# A minibinder against an N-acetylmuramoyl-L-alanine amidase

The target, an N-acetylmuramoyl-L-alanine amidase from Alphaproteobacteria (possibly a single domain): MIERETTDTIVIHCADTPDDRDVDMATIKKWHVEERGWSDIGYHFVIRRNGLVEAGRDIKLSGAHARQVNGTSVGVCMVGKENFDPRQFESLRDTVQMLLKLYPDSKVIGHCDVEPKKPNCPGFDVSKWFNEAIPSIDRP

The starting 79-residue minibinder: MKKIIKVPGHGKVIVYRYSSVEELMEKASKEGKLFVLRFGPDPSEEELIEIIKDVIKNSPEYKDKPVIIIIISEEELKQ

Predicted complex (target, then binder):
């Protein structure tokens, strides 16, 4: 697995799982490693239905979550499909704020913004969410 | 600051309170550990036990692995 030399993007995904199903990092890792044959989970962070934040792939490594930007991005996965819990949005805000301290010049985008073949990922307007949750005055 | 808690039926849980996001980067690179991020104030022992129950409920392979809980304060997020 390859370390990223630069990071300029934070990509928000959903797991595309039913909103009432509690899926965790270990389950997604099992799908990616055992079913897809990958070396590790593709996402760097997983935000579970109750808001718990679990680390996935080593944050220093290139991800396997958005082909076009795997080498320059951190991938954050919201468990669910289209109706996320308020606790998940609170955790997403805090996770993204932390990532912006590490990588201050990064764009924050949805998977659909970089991969047109995934028009429904993550299931909400990331740009609108980001500007409301972390307005420019609260950014590093 | 590092605190070690033993949970019945599980290995040890290591709780780190980080003073900086750079320390988070160091710990997140460690192989073979499960990392959980907690934003806000220090959790009680009861809250830590609930977190561990959630972490292992679908994934029995984590019963044998140390769980690292990283606490990131609101102050640290804002600096």
């Amino acid at each position: 697995m390859i370390e990223r030399e630069t990071t300029d993007t934070i990509v928000i995904h959903c797991a595309d799982t039913p909103d009432d199903r509690d899926v965790d990092m270990a389950t997604i890792k099992k799908w990616h490693v055992e079913e897809r044959g990958w070396s590790d989970i593709g996402y760097h962070f997983v935000i579970r239905r109750n808001g718990l934040v679990e680390a996935g792939r080593d944050i220093k490594l290139s991800g396997a979550h958005a082909r076009q930007v795997n080498g320059t991005s951190v991938g954050v996965c919201m468990v669910g499909k289209e109706n996320f819990d308020p606790r998940q949005f609170e955790s997403l805000r805090d996770t993204v704020q932390m990532l912006l301290k590490l990588y201050p010049d990064s764009k924050v985008i949805g998977h659909c913004d970089v991969e047109p073949k995934k028009p429904n990922c993550p299931g909400f307007d990331v740009s609108k969410w980001f500007n409301e949750a972390i307005p420019s005055i609260d950014r590093p | 600051m590092k605190k070690i808690i033993k949970v019945p039926g599980h290995g040890k849980v290591i709780v780190y309170r980080y003073s900086s996001v750079e320390e988070l980067m160091e710990k997140a690179s460690k192989e073979g550990k499960l990392f959980v991020l907690r934003f806000g104030p220090d959790p009680s022992e009861e809250e830590l036990i609930e977190i561990i129950k959630d972490v292992i409920k679908n994934s029995p392979e984590y019963k044998d692995k140390p769980v690292i809980i990283i606490i990131i304060s609101e102050e640290e997020l804002k600096q």

The binder's third strand paired with the target's V53 and A55 through backbone hydrogen bonds. On one side, binder helices 1 and 3 met the target helix carrying D94, M98 and K101; on the other, helix 2 and its following loop lay over target L52, R48 and the stretch around D24. All structures and binding effects here were computed, and none was measured.

## The central strand and its flanks

The first design carried D54→N. Binder D54, in helix 2, hydrogen-bonded to target N50 and the backbone of R48. The variant was predicted to leave the binder far less able to bind, with no reliable placement on the target. Asparagine keeps the shape of aspartate, so the negative charge near R48 probably mattered.

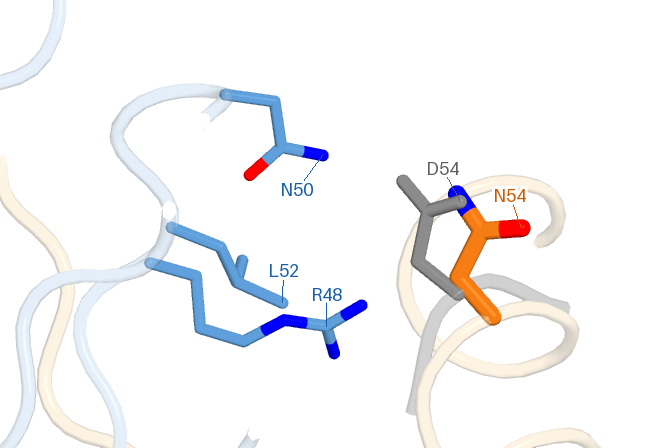
D54→N overlaid on the earlier pose near target R48, N50 and L52, with the old side chain gray, the new one orange and target residues blue. Dashes in these pictures mark polar contacts in a single prediction; the description keeps to bonds found in a majority of the models.

Next came F39→L with L77→F. On strand 3, F39 rested against target D94, T95 and M98, while L77, in helix 3, touched D94, Q97 and M98. Predicted binding fell sharply, and the pose became uncertain. Shrinking one side chain while enlarging the other may have spoiled their shared fit around M98.

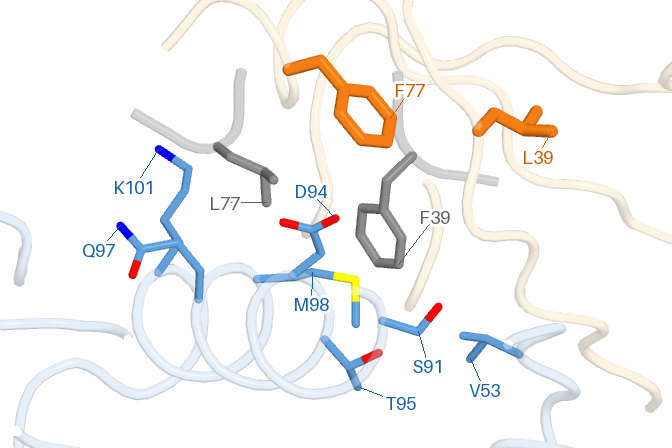
F39→L and L77→F overlaid on the earlier pose near target D94, T95, Q97 and M98.

F39→K replaced the same ring, together with S59→K at a loop serine that grazed target D24 and A26. This was modelled as a much worse binder than the working design, without a dependable pose. Despite the nearby acids, lysine probably substituted poorly for a ring lying on M98, though S59→K could also have contributed.

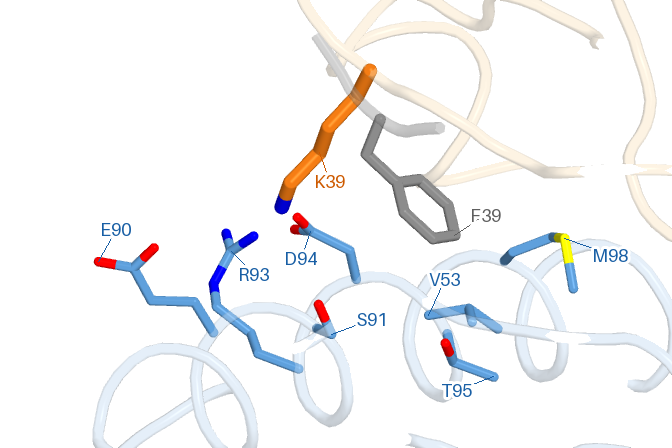
F39→K overlaid on the earlier pose near target D94, T95 and M98.

A28→I and I51→L changed a helix 1 residue that brushed target D58 and a helix 2 residue that sat on target L52. Much weaker binding was computed. I28 found no stable partner, and L51 still met L52. Binder F39 traded target T95 for V53, and D54 lost its bond to R48, suggesting that altered helix packing had shifted the binder.

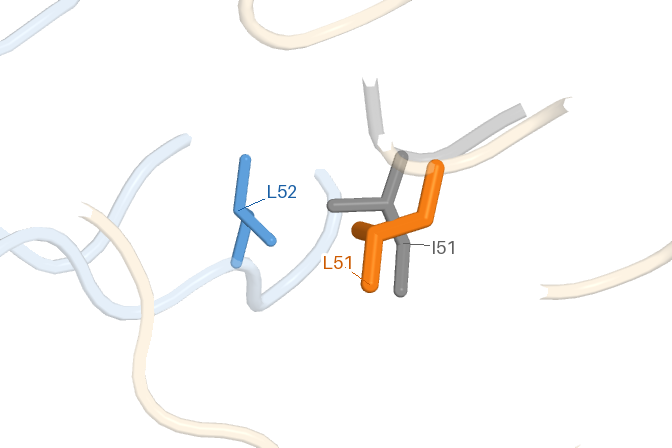
I51→L beside target L52.

A28→G was then combined with L34→G, which removed a strand 3 side chain marginally touching target M25. The pair was expected to impair binding severely, and no convincing complex emerged. So little contact was at stake that the flexible glycines more likely destabilized the binder's own helix and strand.

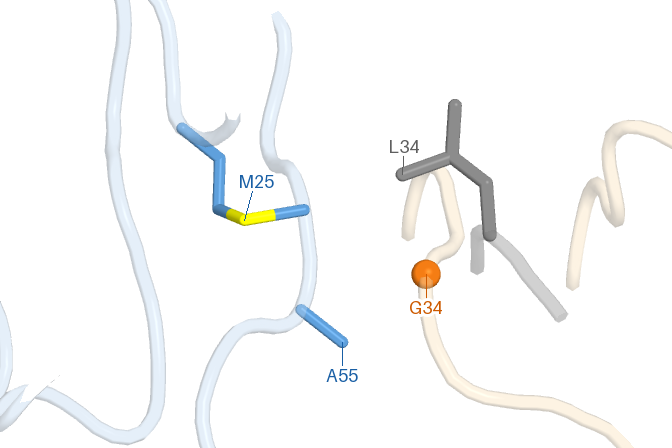
L34→G overlaid on the earlier pose near target M25 and A55.

I51→M revisited the contact with target L52, alongside E61→R at a loop position skimming target A26 and K30. Predicted binding dropped steeply, leaving the pose unresolved. Arginine might have repelled K30, or methionine might have fitted less snugly; the effects could not be separated.

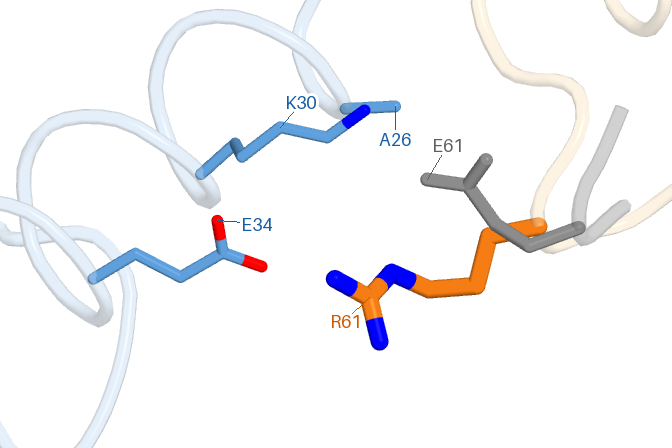
E61→R overlaid on the earlier pose near target A26, K30 and E34.

L37→M altered the middle of strand 3, where leucine lay against target F45, V53 and M98 and paired its backbone with V53. The variant was modelled as about as good a binder as the working design, which was retained. Methionine kept all these contacts, suggesting that the patch accepted more than one nonpolar shape.

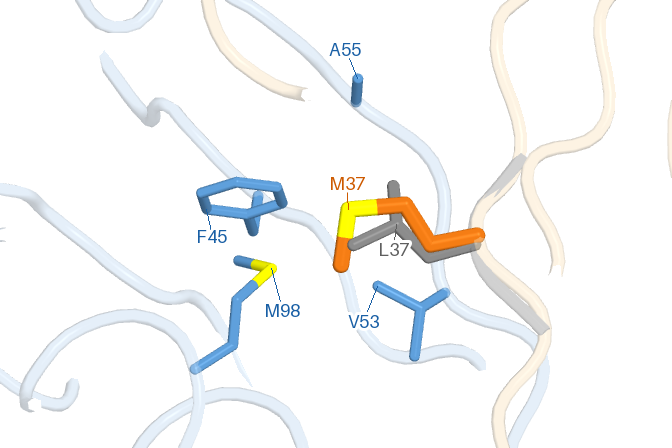
L37→M among target F45, V53, A55 and M98.

## Helix 3 and the polar loop

Y62→L changed a loop residue resting on target A26, and L77→M the leucine against target D94, Q97 and M98. Far weaker binding was computed, with no trustworthy pose. Both replacements were nonpolar, so a loss of shape complementarity at either site was plausible.

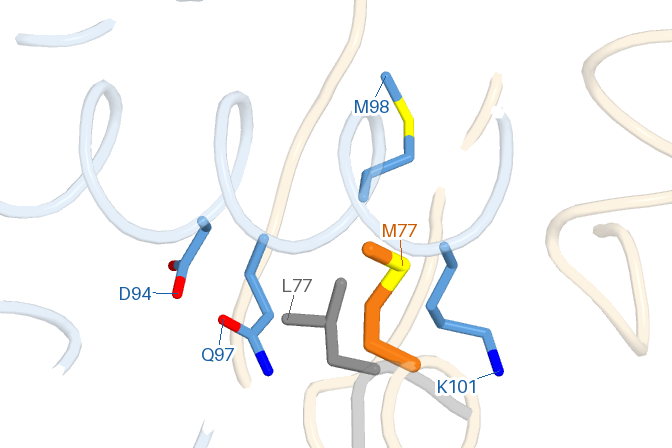
L77→M overlaid on the earlier pose near target D94, Q97, M98 and K101.

L77→R followed, paired with I72→L at a strand 4 residue that also touched target M98. The variant was predicted to be much less able to bind. R77 formed a salt bridge with target D94 but approached the positive R93 and left Q97 and M98. L72 lost its hold, binder F39 slipped off T95 and M98, and D54 released R48. The salt bridge apparently could not repay so much lost packing.

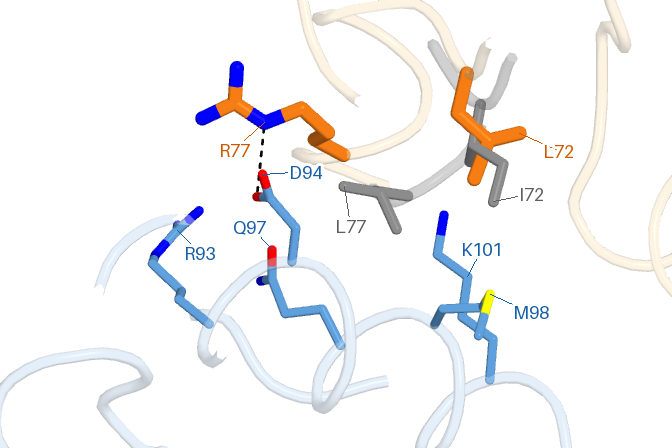
L77→R and I72→L near target R93, D94, Q97 and M98.

D54→N returned, again at the hydrogen bonds to target R48 and N50, now with E61→D at the light contact with A26 and K30. Predicted binding went far down, and the binder had no settled position. D54→N had done as much alone, so this said little about E61→D.

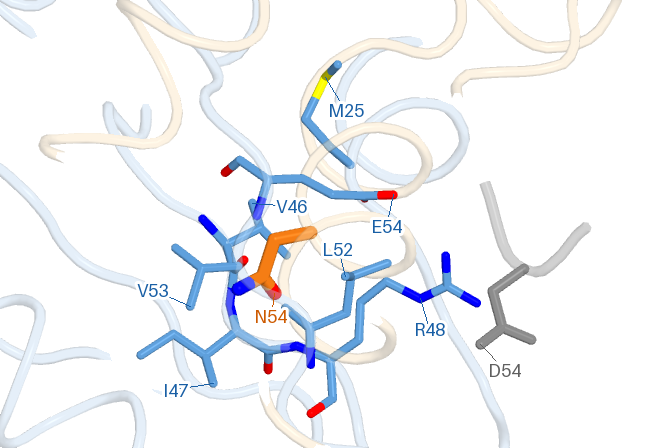
D54→N overlaid on the earlier pose near target R48, L52 and E54.

N58→Y and E74→K came next. Loop residue N58 only grazed target D22, D24 and T27, and E74, in helix 3, had no lasting contact. This was modelled as a better binder and became the working design. Y58 lay against target D22, and K74 formed salt bridges with E90 and D94. Meanwhile binder K57 left both D22 and the like-charged R48, and Q79 lost its bond to K101. Added ring packing and a charge matched to the acidic helix could both have helped, but neither was tested alone.

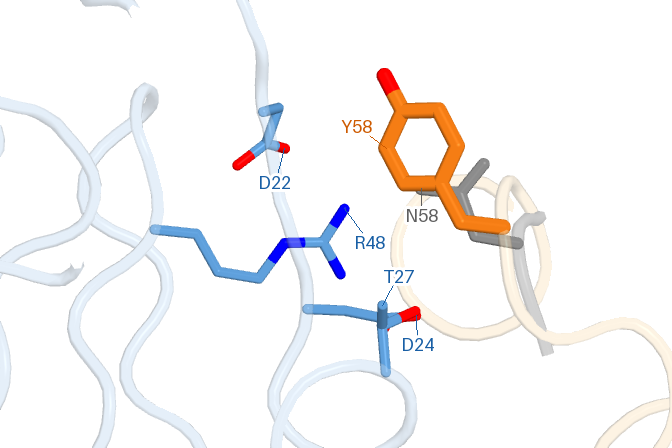
N58→Y near target D22, D24, T27 and R48.

## The nonpolar contacts

I51→F put a ring where isoleucine had met target L52. Weaker binding was computed. F51 still touched L52, while binder L34 gained target E54 and Y58 bonded to the backbone of R48. However, binder D54 lost its bonds to R48 and N50, and Y58 left D22. The larger side chain probably displaced helix 2.

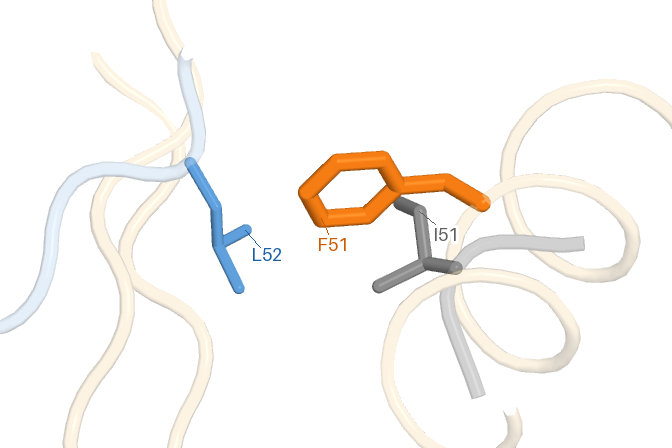
I51→F beside target L52, with the old binder overlaid on the new pose.

L37→F tried a ring against target F45, V53 and M98. It was expected to leave the binder about equally able to bind, and was not carried forward. Packing and backbone pairing both survived, as with methionine, so the patch seemed to have room for extra bulk without rewarding it.

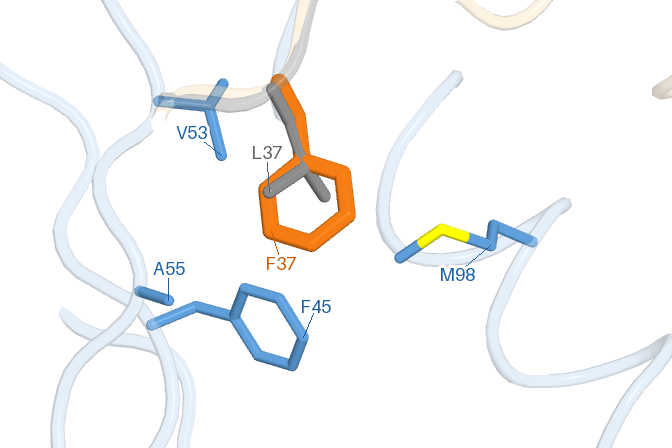
L37→F among target F45, V53, A55 and M98.

F39→Y added just a hydroxyl to the ring on target D94, T95 and M98. Predicted binding declined sharply. Y39 stayed on D94 and hydrogen-bonded to T95, but lost M98, and binder K74 lost its salt bridge to E90. Accommodating the hydroxyl probably pulled the ring from its nonpolar seat.

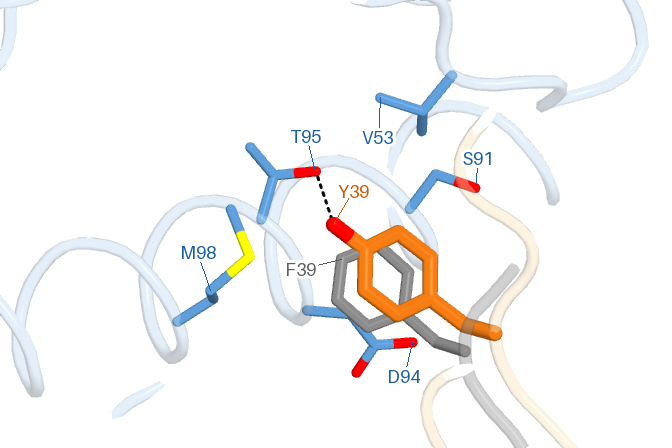
F39→Y near target D94, T95 and M98.

## Helices 1 and 2

L24→K changed a helix 1 residue with no persistent target contact. The variant was modelled as a far better binder and became the working design. K24 made no steady contact either, but binder E22 now lay against target I59 and Y103 and hydrogen-bonded to Y103, while binder V21 and V36 left L102 and L52, respectively. Helix 1 may have settled differently, though the contacts did not reveal why.

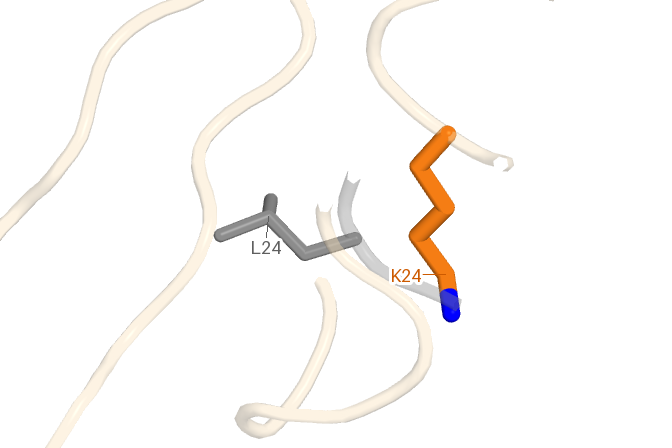
L24→K, with the old binder overlaid on the new pose and no target residue close enough to draw.

V55→N replaced a helix 2 valine lightly touching target D24, R48, L52 and E54. Much weaker binding was computed, and the pose could not be established. Valine may have supported the helix's packing in a way that a polar amide could not.

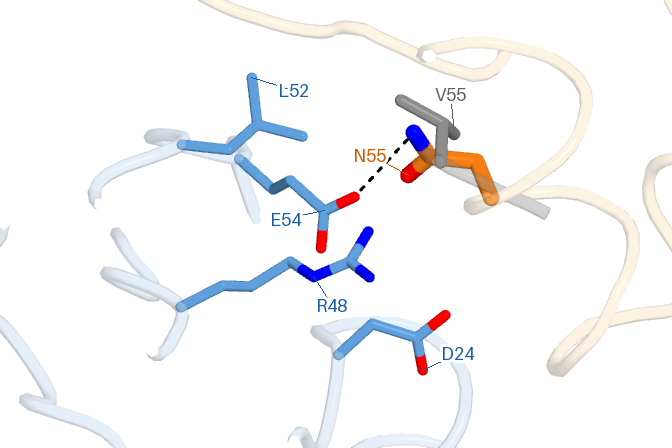
V55→N near target D24, R48, L52 and E54.

M25→L altered the helix 1 contact with target F45 and I59, and L77→Y the contact with D94, Q97 and M98. The pair was predicted to leave the binder far less able to bind, with no credible pose. Leucine may have lacked methionine's reach, or tyrosine may have crowded the target helix.

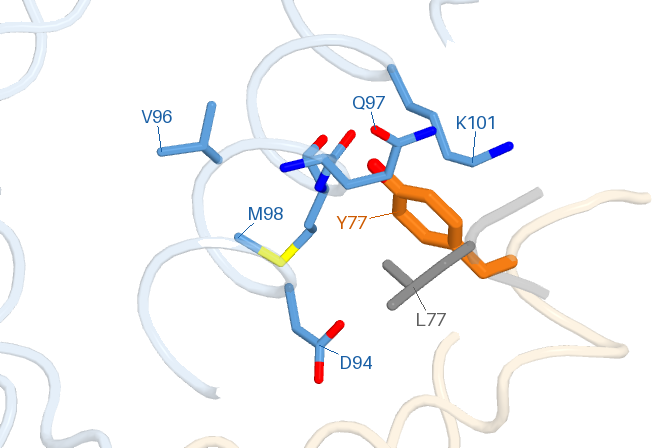
L77→Y overlaid on the earlier pose near target D94, Q97, M98 and K101.

## What the site asks of a binder

The best design combined L24→K, N58→Y and E74→K, with a confidently modelled interface and far better predicted binding than the start: MKKIIKVPGHGKVIVYRYSSVEEKMEKASKEGKLFVLRFGPDPSEEELIEIIKDVIKYSPEYKDKPVIIIIISKEELKQ

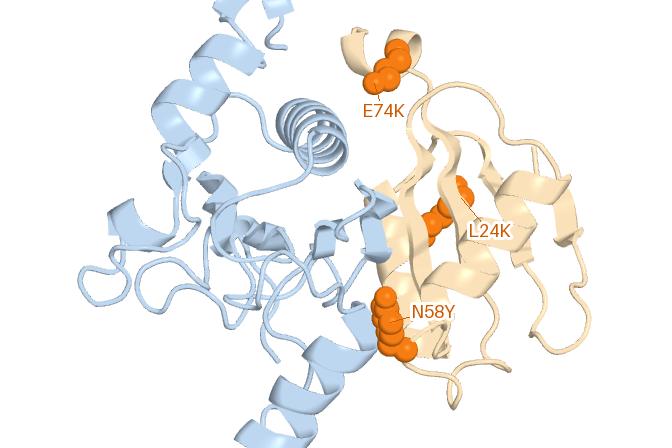
The final complex, with the target pale blue, the binder pale orange and the side chains differing from the start as orange spheres.

The predictions favored a strand paired through binder F35 and L37 with target A55 and V53, surrounded by nonpolar packing. Position 37 accepted leucine, methionine or phenylalanine, whereas 39 did best with phenylalanine against M98. Isoleucine at 51 and valine at 55 were preferred in helix 2. Binder M25, I72 and L77 completed the packing and seemed worth keeping, although they were only changed in pairs; every design replacing L77 fared much worse.

Around that core, the models favored aspartate at 54, which in the final complex formed a salt bridge with target R48. They also favored tyrosine at 58 over target D22 to D24 together with lysine at 74 facing E90 and D94, and lysine at 24, apparently acting indirectly. They argued against neutralizing D54, enlarging I51, making V55 polar, introducing the glycine pair at 28 and 34, or trading packing on target M98 for a hydrogen bond or salt bridge.